# Side-chain changes in a minibinder against dynein regulation protein LC7

The target is dynein regulation protein LC7, or possibly one domain of it. Its site is a helical surface of mostly small and nonpolar residues, bordered by charged side chains and a short loop.

Target sequence: MSAATADPVHGVLATLRDTVMGVTESVLATADGLLVAADAEKMHPESMAAVAAATLSLGHRLAEQGGTGGLREMSARCGTGHVIVTAVGSRALLVVVADEGLDLAALRRAIPAVVEELAGHLESDVTS

Starting design, a 63-residue minibinder: QTLPEELLEKMEEAVEAGGSEEQKNTYRTARRVYEVNLGDGQTEEKIRDVASLLLPLYLVFFV

The predicted pose of the binder on its target:
């Protein structure tokens, strides 16, 4: 049986969860914290989008203070898992939530292609 | 007036007085954090949590 998915962005997020060990949820949002799409069951995606935008903004300044070059990602190692936030183009961000089984190397290998694809979908809104 | 509301008011005043693009973006982000968490109802815990996010944004980008 072949089924068409309704939203290619949700398809990208679902594929990320299915192909990277440990990824459980993800959120795509604008750089100023407006939710665009979510693959989430347990989190409140609107709150995550807003908090992630604030976090990424502060992260850019943290990298500046550290003198270590431009920010690539903000990563939180938490009690039972991880939260990773990275930019998607110049106007959006991706949040990835993962459990203790996260294959971080696999996630970092997957992120460039995922980000490029998400950025392409955001830029291809030809009706506006 | 709660601390989050005071911080938003200060950010808005700075932006209206000629804020940078970075300050404008930070203000919009701060408003989103406020609206999502406090726009429908407020508890002491929620007010404290939102203040803990907005205060660093204000200090880093506006002070």
């Amino acid at each position: 049986m072949s089924a068409a998915t309704a939203d290619p962005v949700h398809g990208v997020l679902a594929t990320l969860r299915d192909t990277v060990m440990g990824v459980t949820e993800s959120v795509l949002a604008t750089a100023d914290g407006l939710l665009v799409a979510a693959d989430a069951e347990k989190m409140h995606p609107e709150s995550m989008a807003a908090v992630a935008a604030a976090t990424l903004s502060l992260g850019h300044r943290l990298a500046e203070q550290g003198g270590t070059g431009g920010l690539r990602e903000m990563s939180a190692r938490c009690g039972t898992g991880h939260v990773i936030v990275t930019a998607v183009g110049s106007r959006a961000l991706l949040v990835v939530v993962a459990d203790e089984g996260l294959d971080l190397a696999a996630l970092r290998r997957a992120i460039p292609a995922v980000v490029e694809e998400l950025a392409g979908h955001l830029e291809s809104d030809v009706t506006s | 007036q709660t601390l989050p509301e005071e911080l938003l008011e200060k950010m808005e005043e700075a932006v209206e007085a000629g804020g940078s693009e970075e300050q404008k973006n930070t203000y919009r982000t701060a408003r989103r954090v406020y609206e999502v968490n406090l726009g429908d109802g407020q508890t002491e815990e929620k007010i404290r949590d939102v203040a803990s996010l907005l205060l660093p944004l204000y200090l880093v980008f506006f002070v």

The helical part of the site runs from Glu46 to Arg61, with Ala50, Val51, Ala53 and Ala54 in the middle, and the loop spans Ala31 to Leu34. The binder faces it with helices 2 and 3. Every structure and every effect on binding described here is computed, not measured. Each step makes one or more changes to the running best and is compared with it.

## Step 1: E22Y, R32Y, N37H and F61D

In the starting design, Glu22 forms a salt bridge with target Arg61, Arg32 lies against target Gly33 and Leu34, Asn37 grazes target Ser47, and Phe61 rests on target Ser57 and Arg61. The predicted effect of replacing all four is strongly negative. No reliable pose emerges, perhaps because an ion pair and an aromatic contact at target Arg61 go together.

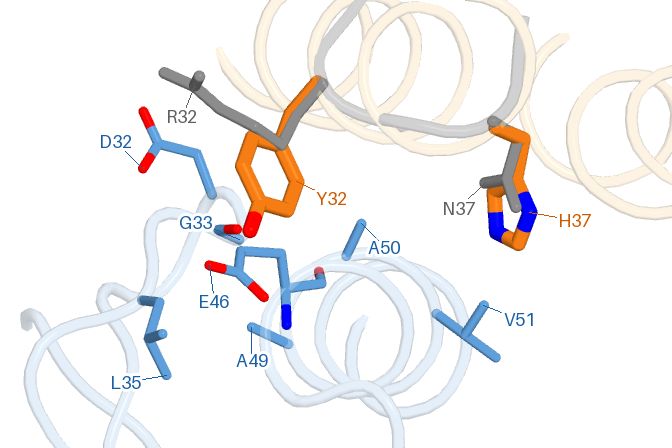
R32Y and N37H overlaid on the earlier pose near target Asp32, Gly33, Ala50 and Val51, with old side chains gray, new ones orange and target residues blue. Each close-up shows one of several predicted models, with close polar atoms joined by dashes; a bond that most other predictions lack is treated as absent in the text.

## Step 2: T29M, N37Q, L57K and V60D

Binder Thr29 sits on target Ala53 and Ala54, and Asn37 is at the edge of target Ser47. On helix 3, Leu57 covers target Ala54 and Leu58, while Val60 meets target Leu58 and Arg61, hydrogen-bonding to the latter through its backbone. The variant is a much poorer predicted binder and cannot be placed with confidence. Putting two charges on a nonpolar face is a likely cause.

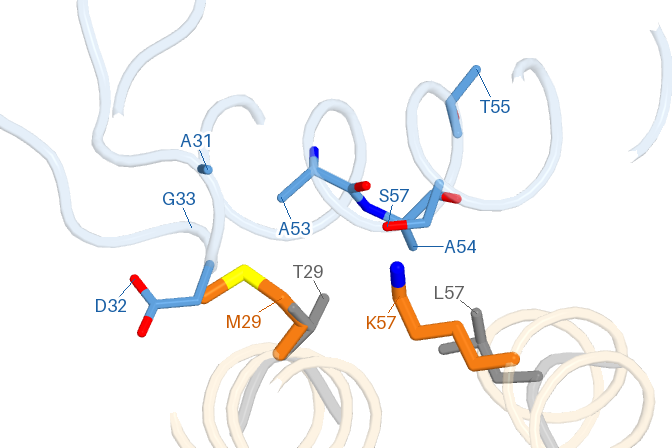
T29M and L57K overlaid on the earlier pose, near target Asp32, Ala53, Ala54 and Ser57.

## Step 3: E22W

Tryptophan replaces binder Glu22, the salt-bridge partner of target Arg61. The predicted effect is negative, and the binding arrangement becomes uncertain. A neutral indole cannot form an ion pair, which suggests that the charge matters, although the added bulk may also interfere.

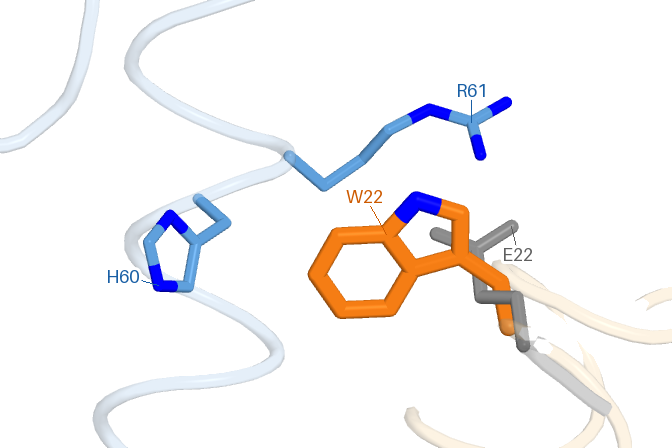
E22W beside target His60 and Arg61.

## Step 4: E22H and R28V

These changes replace both salt-bridging residues of the binder: Glu22, paired with target Arg61, and Arg28, paired with target Asp32. The result is a poorer predicted binder with no dependable pose. Loss of charge pairing is a plausible reason, but the share due to Arg28 cannot be separated.

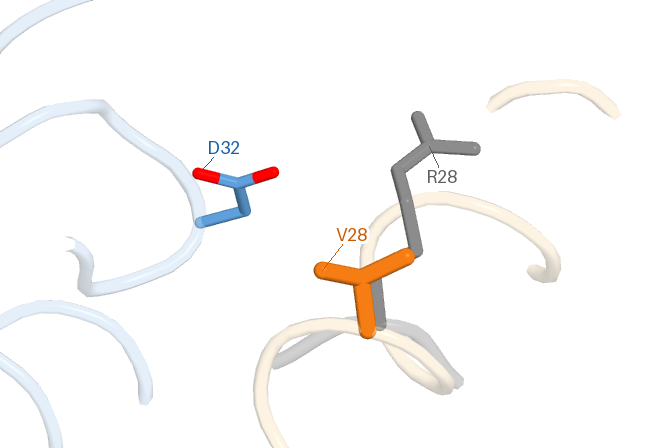
R28V beside target Asp32.

## Step 5: E22G and R32E

Glycine replaces Glu22 opposite target Arg61, and glutamate replaces Arg32 against target Gly33 and Leu34. The predicted effect is negative by a wide margin, leaving the pose unresolved. Glycine removes the ion pair and may loosen helix 2, while the new glutamate may be repelled by target Asp32.

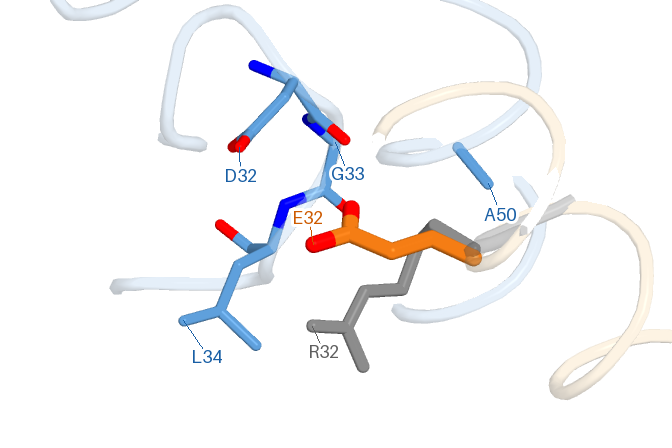
R32E overlaid on the earlier pose, near target Asp32, Gly33, Leu34 and Ala50.

## Step 6: T29I and F61Y

Binder Thr29, over target Ala53 and Ala54, becomes isoleucine, and Phe61, against target Ser57 and Arg61, becomes tyrosine. The predicted effect is about neutral, so neither change is kept. Ile29 touches both alanines and also target Asp32. Tyr61 stays against target Arg61 and hydrogen-bonds to the side chain and backbone of target Ser57. The changes may each do little, or they may cancel.

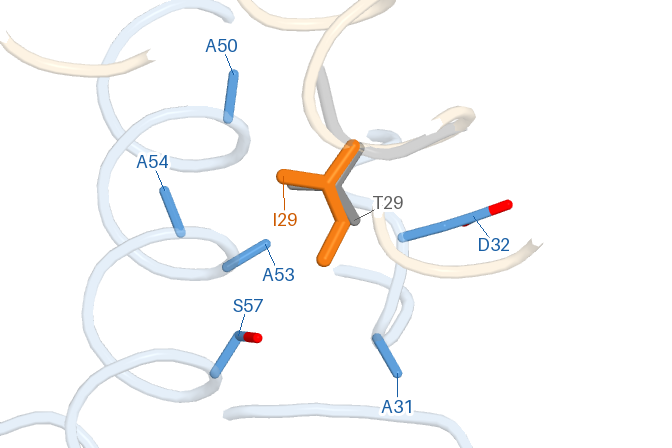
T29I among target Asp32, Ala50, Ala53 and Ala54.

## Step 7: T29I, Y34H, R48E and F61Y

The same replacements of Thr29, over the target alanines, and Phe61, by target Ser57 and Arg61, are joined by changes at binder Tyr34 and Arg48, which have no lasting target contact. Predicted binding is essentially unchanged, and the starting design remains the running best. Ile29 and Tyr61 repeat their contacts from step 6. His34 and Glu48 stay off the interface, which probably explains the similar result.

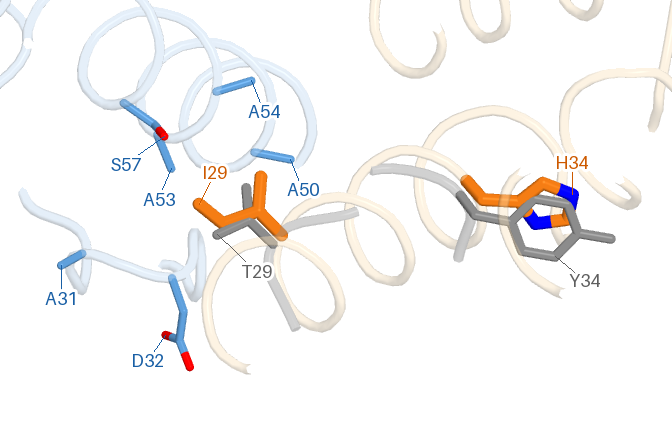
T29I and Y34H, with target Asp32, Ala50, Ala53 and Ala54.

## Step 8: N37F and L53I

Asn37 on binder helix 2 only brushes target Ser47, and Leu53 on helix 3 scarcely reaches target Val51. This variant is a much better predicted binder and becomes the running best. Phe37 lies against target Ser47 and Val51, while Ile53 makes only glancing contact with target Val51 and Ala54. The ring plausibly covers nonpolar surface that asparagine leaves open, although neither change is tested alone.

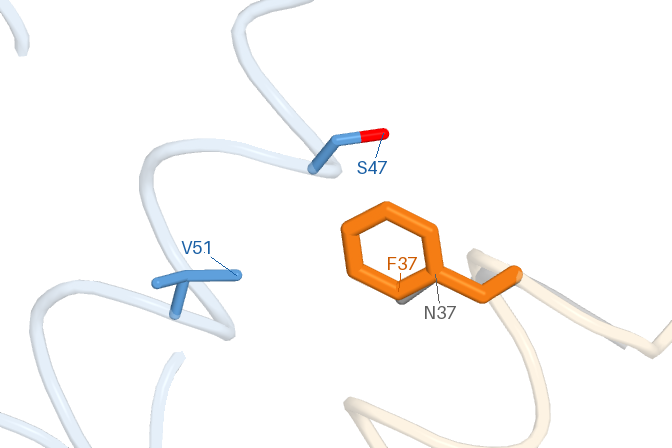
N37F beside target Ser47 and Val51.

## Step 9: E22D and T29F

Binder Glu22, paired with target Arg61, is shortened to aspartate, and Thr29, now touching target Asp32, Ala53 and Ala54, is enlarged to phenylalanine. A large negative effect is predicted, with no trustworthy pose. Aspartate keeps the charge but may lack the reach, and the ring may be too large for the space above the alanines.

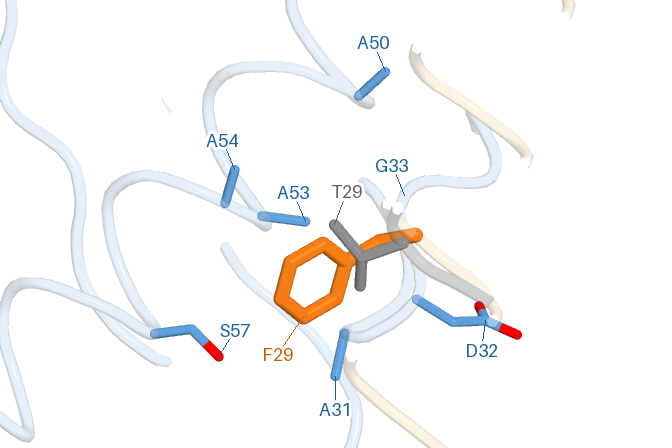
T29F among target Asp32, Ala50, Ala53 and Ala54.

## Step 10: E6I, N25L, T29I and F61I

Glu6 on binder helix 1 has no regular target partner, and Asn25 just reaches target Asp32. Thr29 contacts target Asp32, Ala53 and Ala54, and Phe61 contacts target Ser57 and Arg61. The predicted effect is positive, and all four changes are carried forward.

Leu25 settles against target Ala31 and Asp32, Ile29 keeps the partners of threonine, and Ile6 remains off the interface. Ile61 touches only target Arg61, and binder Arg28 loses its packing against target Asp32 but keeps the salt bridge. More nonpolar contact along helix 2 may outweigh these losses.

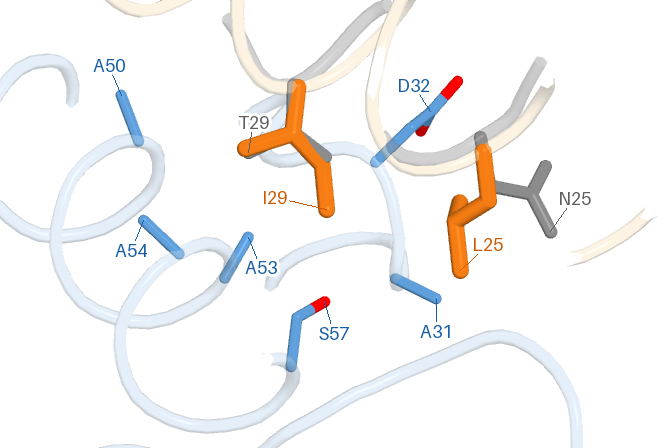
T29I and N25L near target Ala31, Asp32, Ala53 and Ala54.

## Step 11: E22G, L25W, R28H and R32M

All four changes lie on binder helix 2. Glu22 and Arg28 pair with target Arg61 and Asp32 respectively, Leu25 contacts target Ala31 and Asp32, and Arg32 rests on target Gly33. The variant is a far poorer predicted binder, and its position on the target is uncertain. Removing both ion pairs probably contributes, and tryptophan may crowd the target loop.

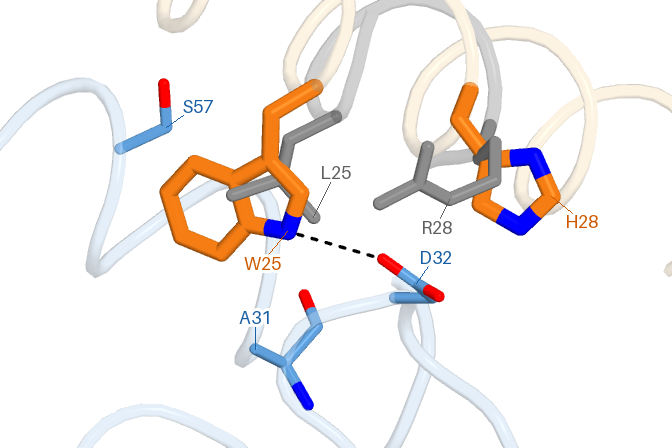
L25W and R28H near target Ala31, Asp32 and Ser57.

## Step 12: V33M, F37H, L57F and I61V

In the running best, Val33 meets target Ala50, Phe37 covers target Ser47 and Val51, Leu57 lies on target Ala54 and Leu58, and Ile61 touches target Arg61. The predicted effect is strongly negative. Met33 adds target Val51 and Phe57 adds target Ser57, but His37 loses target Val51 and Val61 hardly reaches target Arg61. Larger residues in the center may hold the helices apart while smaller ones at the ends cover less surface.

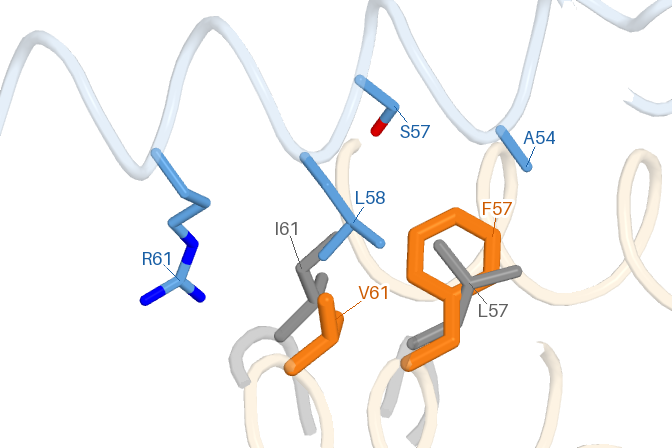
L57F and I61V near target Ala54, Ser57, Leu58 and Arg61.

## Step 13: I61F

Binder Ile61, whose only partner is target Arg61, returns to phenylalanine. This gives a better predicted binder and a new running best. The ring spans target Ser57 and Arg61, although binder Leu25 loses contact with target Ala31. A flat aromatic face appears to fit here better than a branched chain, so step 10 probably gains in spite of F61I.

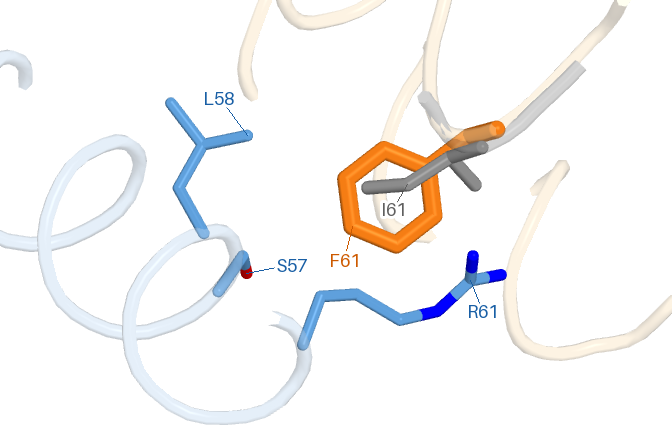
I61F beside target Ser57, Leu58 and Arg61.

## Step 14: I29T

Binder Ile29, on target Asp32, Ala53 and Ala54, returns to threonine. The predicted effect is negative, so isoleucine stays. Thr29 touches the same residues, and binder Leu25, Arg28 and Arg32 even gain contacts with target Ala31, Asp32 and Ala50 respectively. The contacts alone therefore do not explain the result, but burying a hydroxyl against alanine methyl groups may be costly.

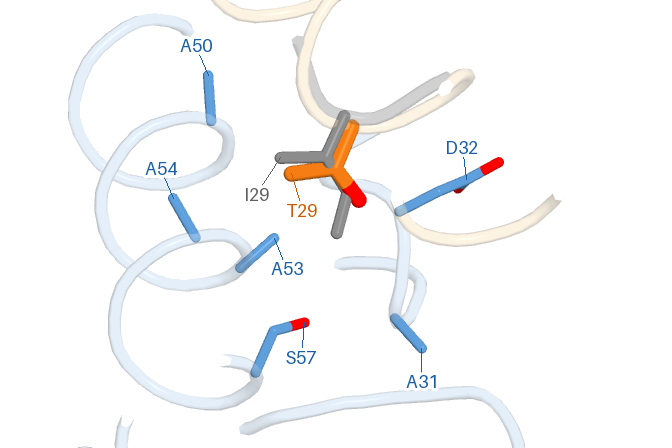
I29T among target Asp32, Ala53 and Ala54.

## Step 15: R32Y

Tyrosine replaces binder Arg32, which now leans on target Leu34. This single change yields a much poorer predicted binder, even though Tyr32 touches target Gly33, Leu34 and Ala50. Packing does not account for the loss. Arginine's flexibility, or its positive charge near target Asp32 and Glu46, may be what suits the position.

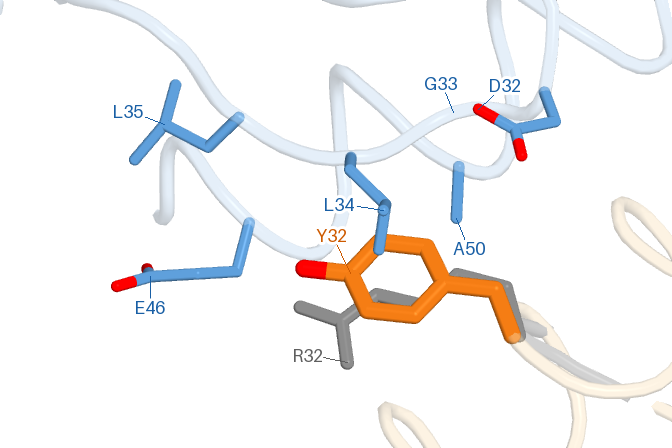
R32Y near target Asp32, Gly33, Leu34, Glu46 and Ala50.

## Step 16: L57E

Binder Leu57, seated on target Ala54 and Leu58, becomes glutamate. The predicted effect is large and negative, and no convincing pose remains. A carboxylate here would probably have to shed water against nonpolar residues, a penalty that would also apply to the lysine of step 2.

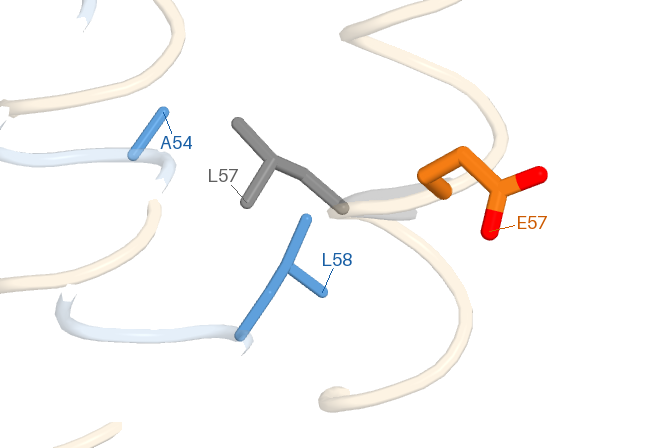
L57E overlaid on the earlier pose, beside target Ala54 and Leu58.

## Step 17: G41D and F61Y

Gly41 lies in a binder loop without persistent target contact, and Phe61 rests on target Ser57 and Arg61. Changing both produces a far poorer predicted binder. Tyr61 keeps both partners and hydrogen-bonds to target Ser57, Asp41 stays off the interface, and binder Leu57 loses target Ala54. The hydroxyl may shift helix 3, or the loop may need the backbone freedom of glycine.

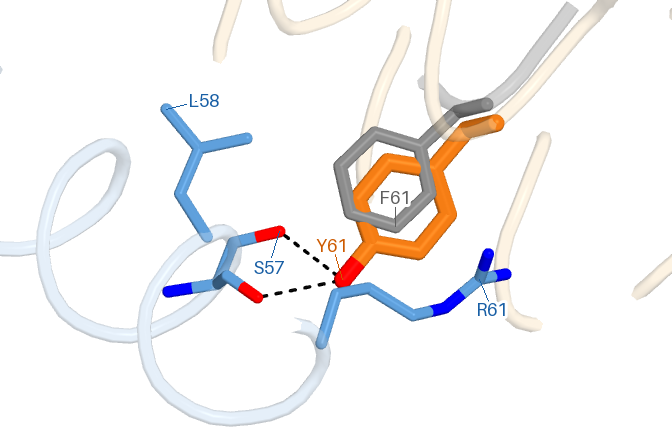
F61Y beside target Ser57, Leu58 and Arg61.

## Step 18: E9D, E13K, R31K and F61Y

Binder Glu9, Glu13 and Arg31 have no consistent contact with the target, whereas Phe61 lies on target Ser57 and Arg61. The predicted effect is negative, and the running best stands. Of the new residues only Tyr61 engages the target, with the same contacts as in step 17. Tyrosine is never tested alone, but a cost at this position, offset by T29I in steps 6 and 7, would fit all four variants that carry it.

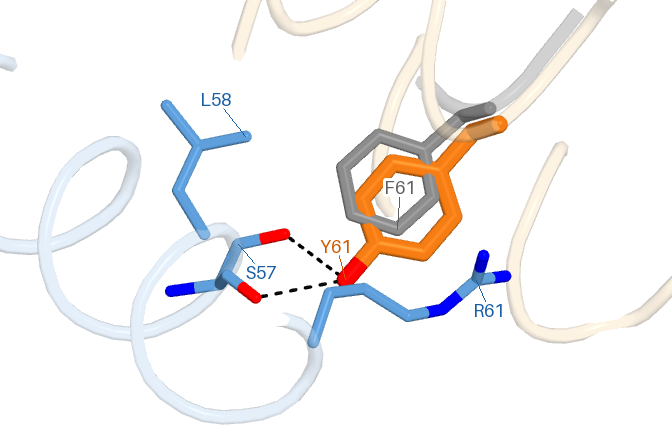
F61Y with target Ser57, Leu58 and Arg61.

## The final design and its interface

The best design overall is that of step 13. It carries E6I, N25L, T29I, N37F and L53I, has a confidently modelled interface, and is a much better predicted binder than the starting design.

Final sequence: QTLPEILLEKMEEAVEAGGSEEQKLTYRIARRVYEVFLGDGQTEEKIRDVASILLPLYLVFFV

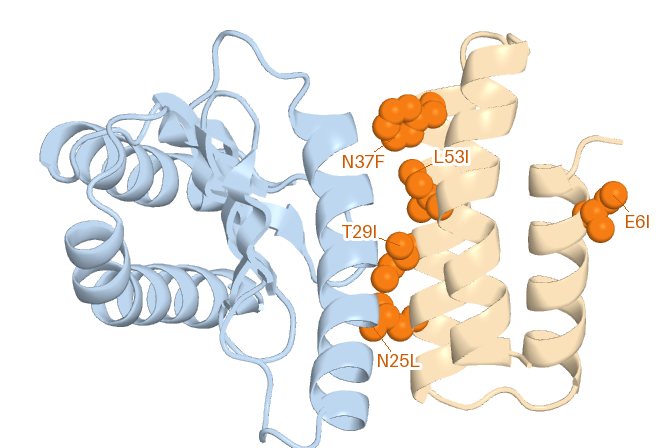
The final complex, with the target pale blue, the binder pale orange and side chains that differ from the start as orange spheres.

The predictions favor a nonpolar center of medium-sized binder side chains: Ile29 over target Ala53 and Ala54, Val33 on target Ala50, and Leu57 and Val60 around target Leu58. They favor an aromatic ring at each end, with Phe61 on target Ser57 and Arg61, and Phe37 on target Ser47 and Val51. Beside the latter, the unvaried binder Val36 meets target Glu46 and Ser47.

At the rim, the preferred design pairs Glu22 with target Arg61 and Arg28 with target Asp32, and lays Leu25 and Arg32 along the target loop. Single changes support binder Glu22, Ile29, Arg32, Leu57 and Phe61, while the case for Leu25, Arg28, Val33, Phe37 and Val60 rests on combined changes.

The predictions argue against charge in the nonpolar center, loss of the salt bridges and tyrosine at binder position 32, and less directly against bulky rings at positions 29 and 57. Extra contacts or hydrogen bonds do not by themselves make a better predicted binder.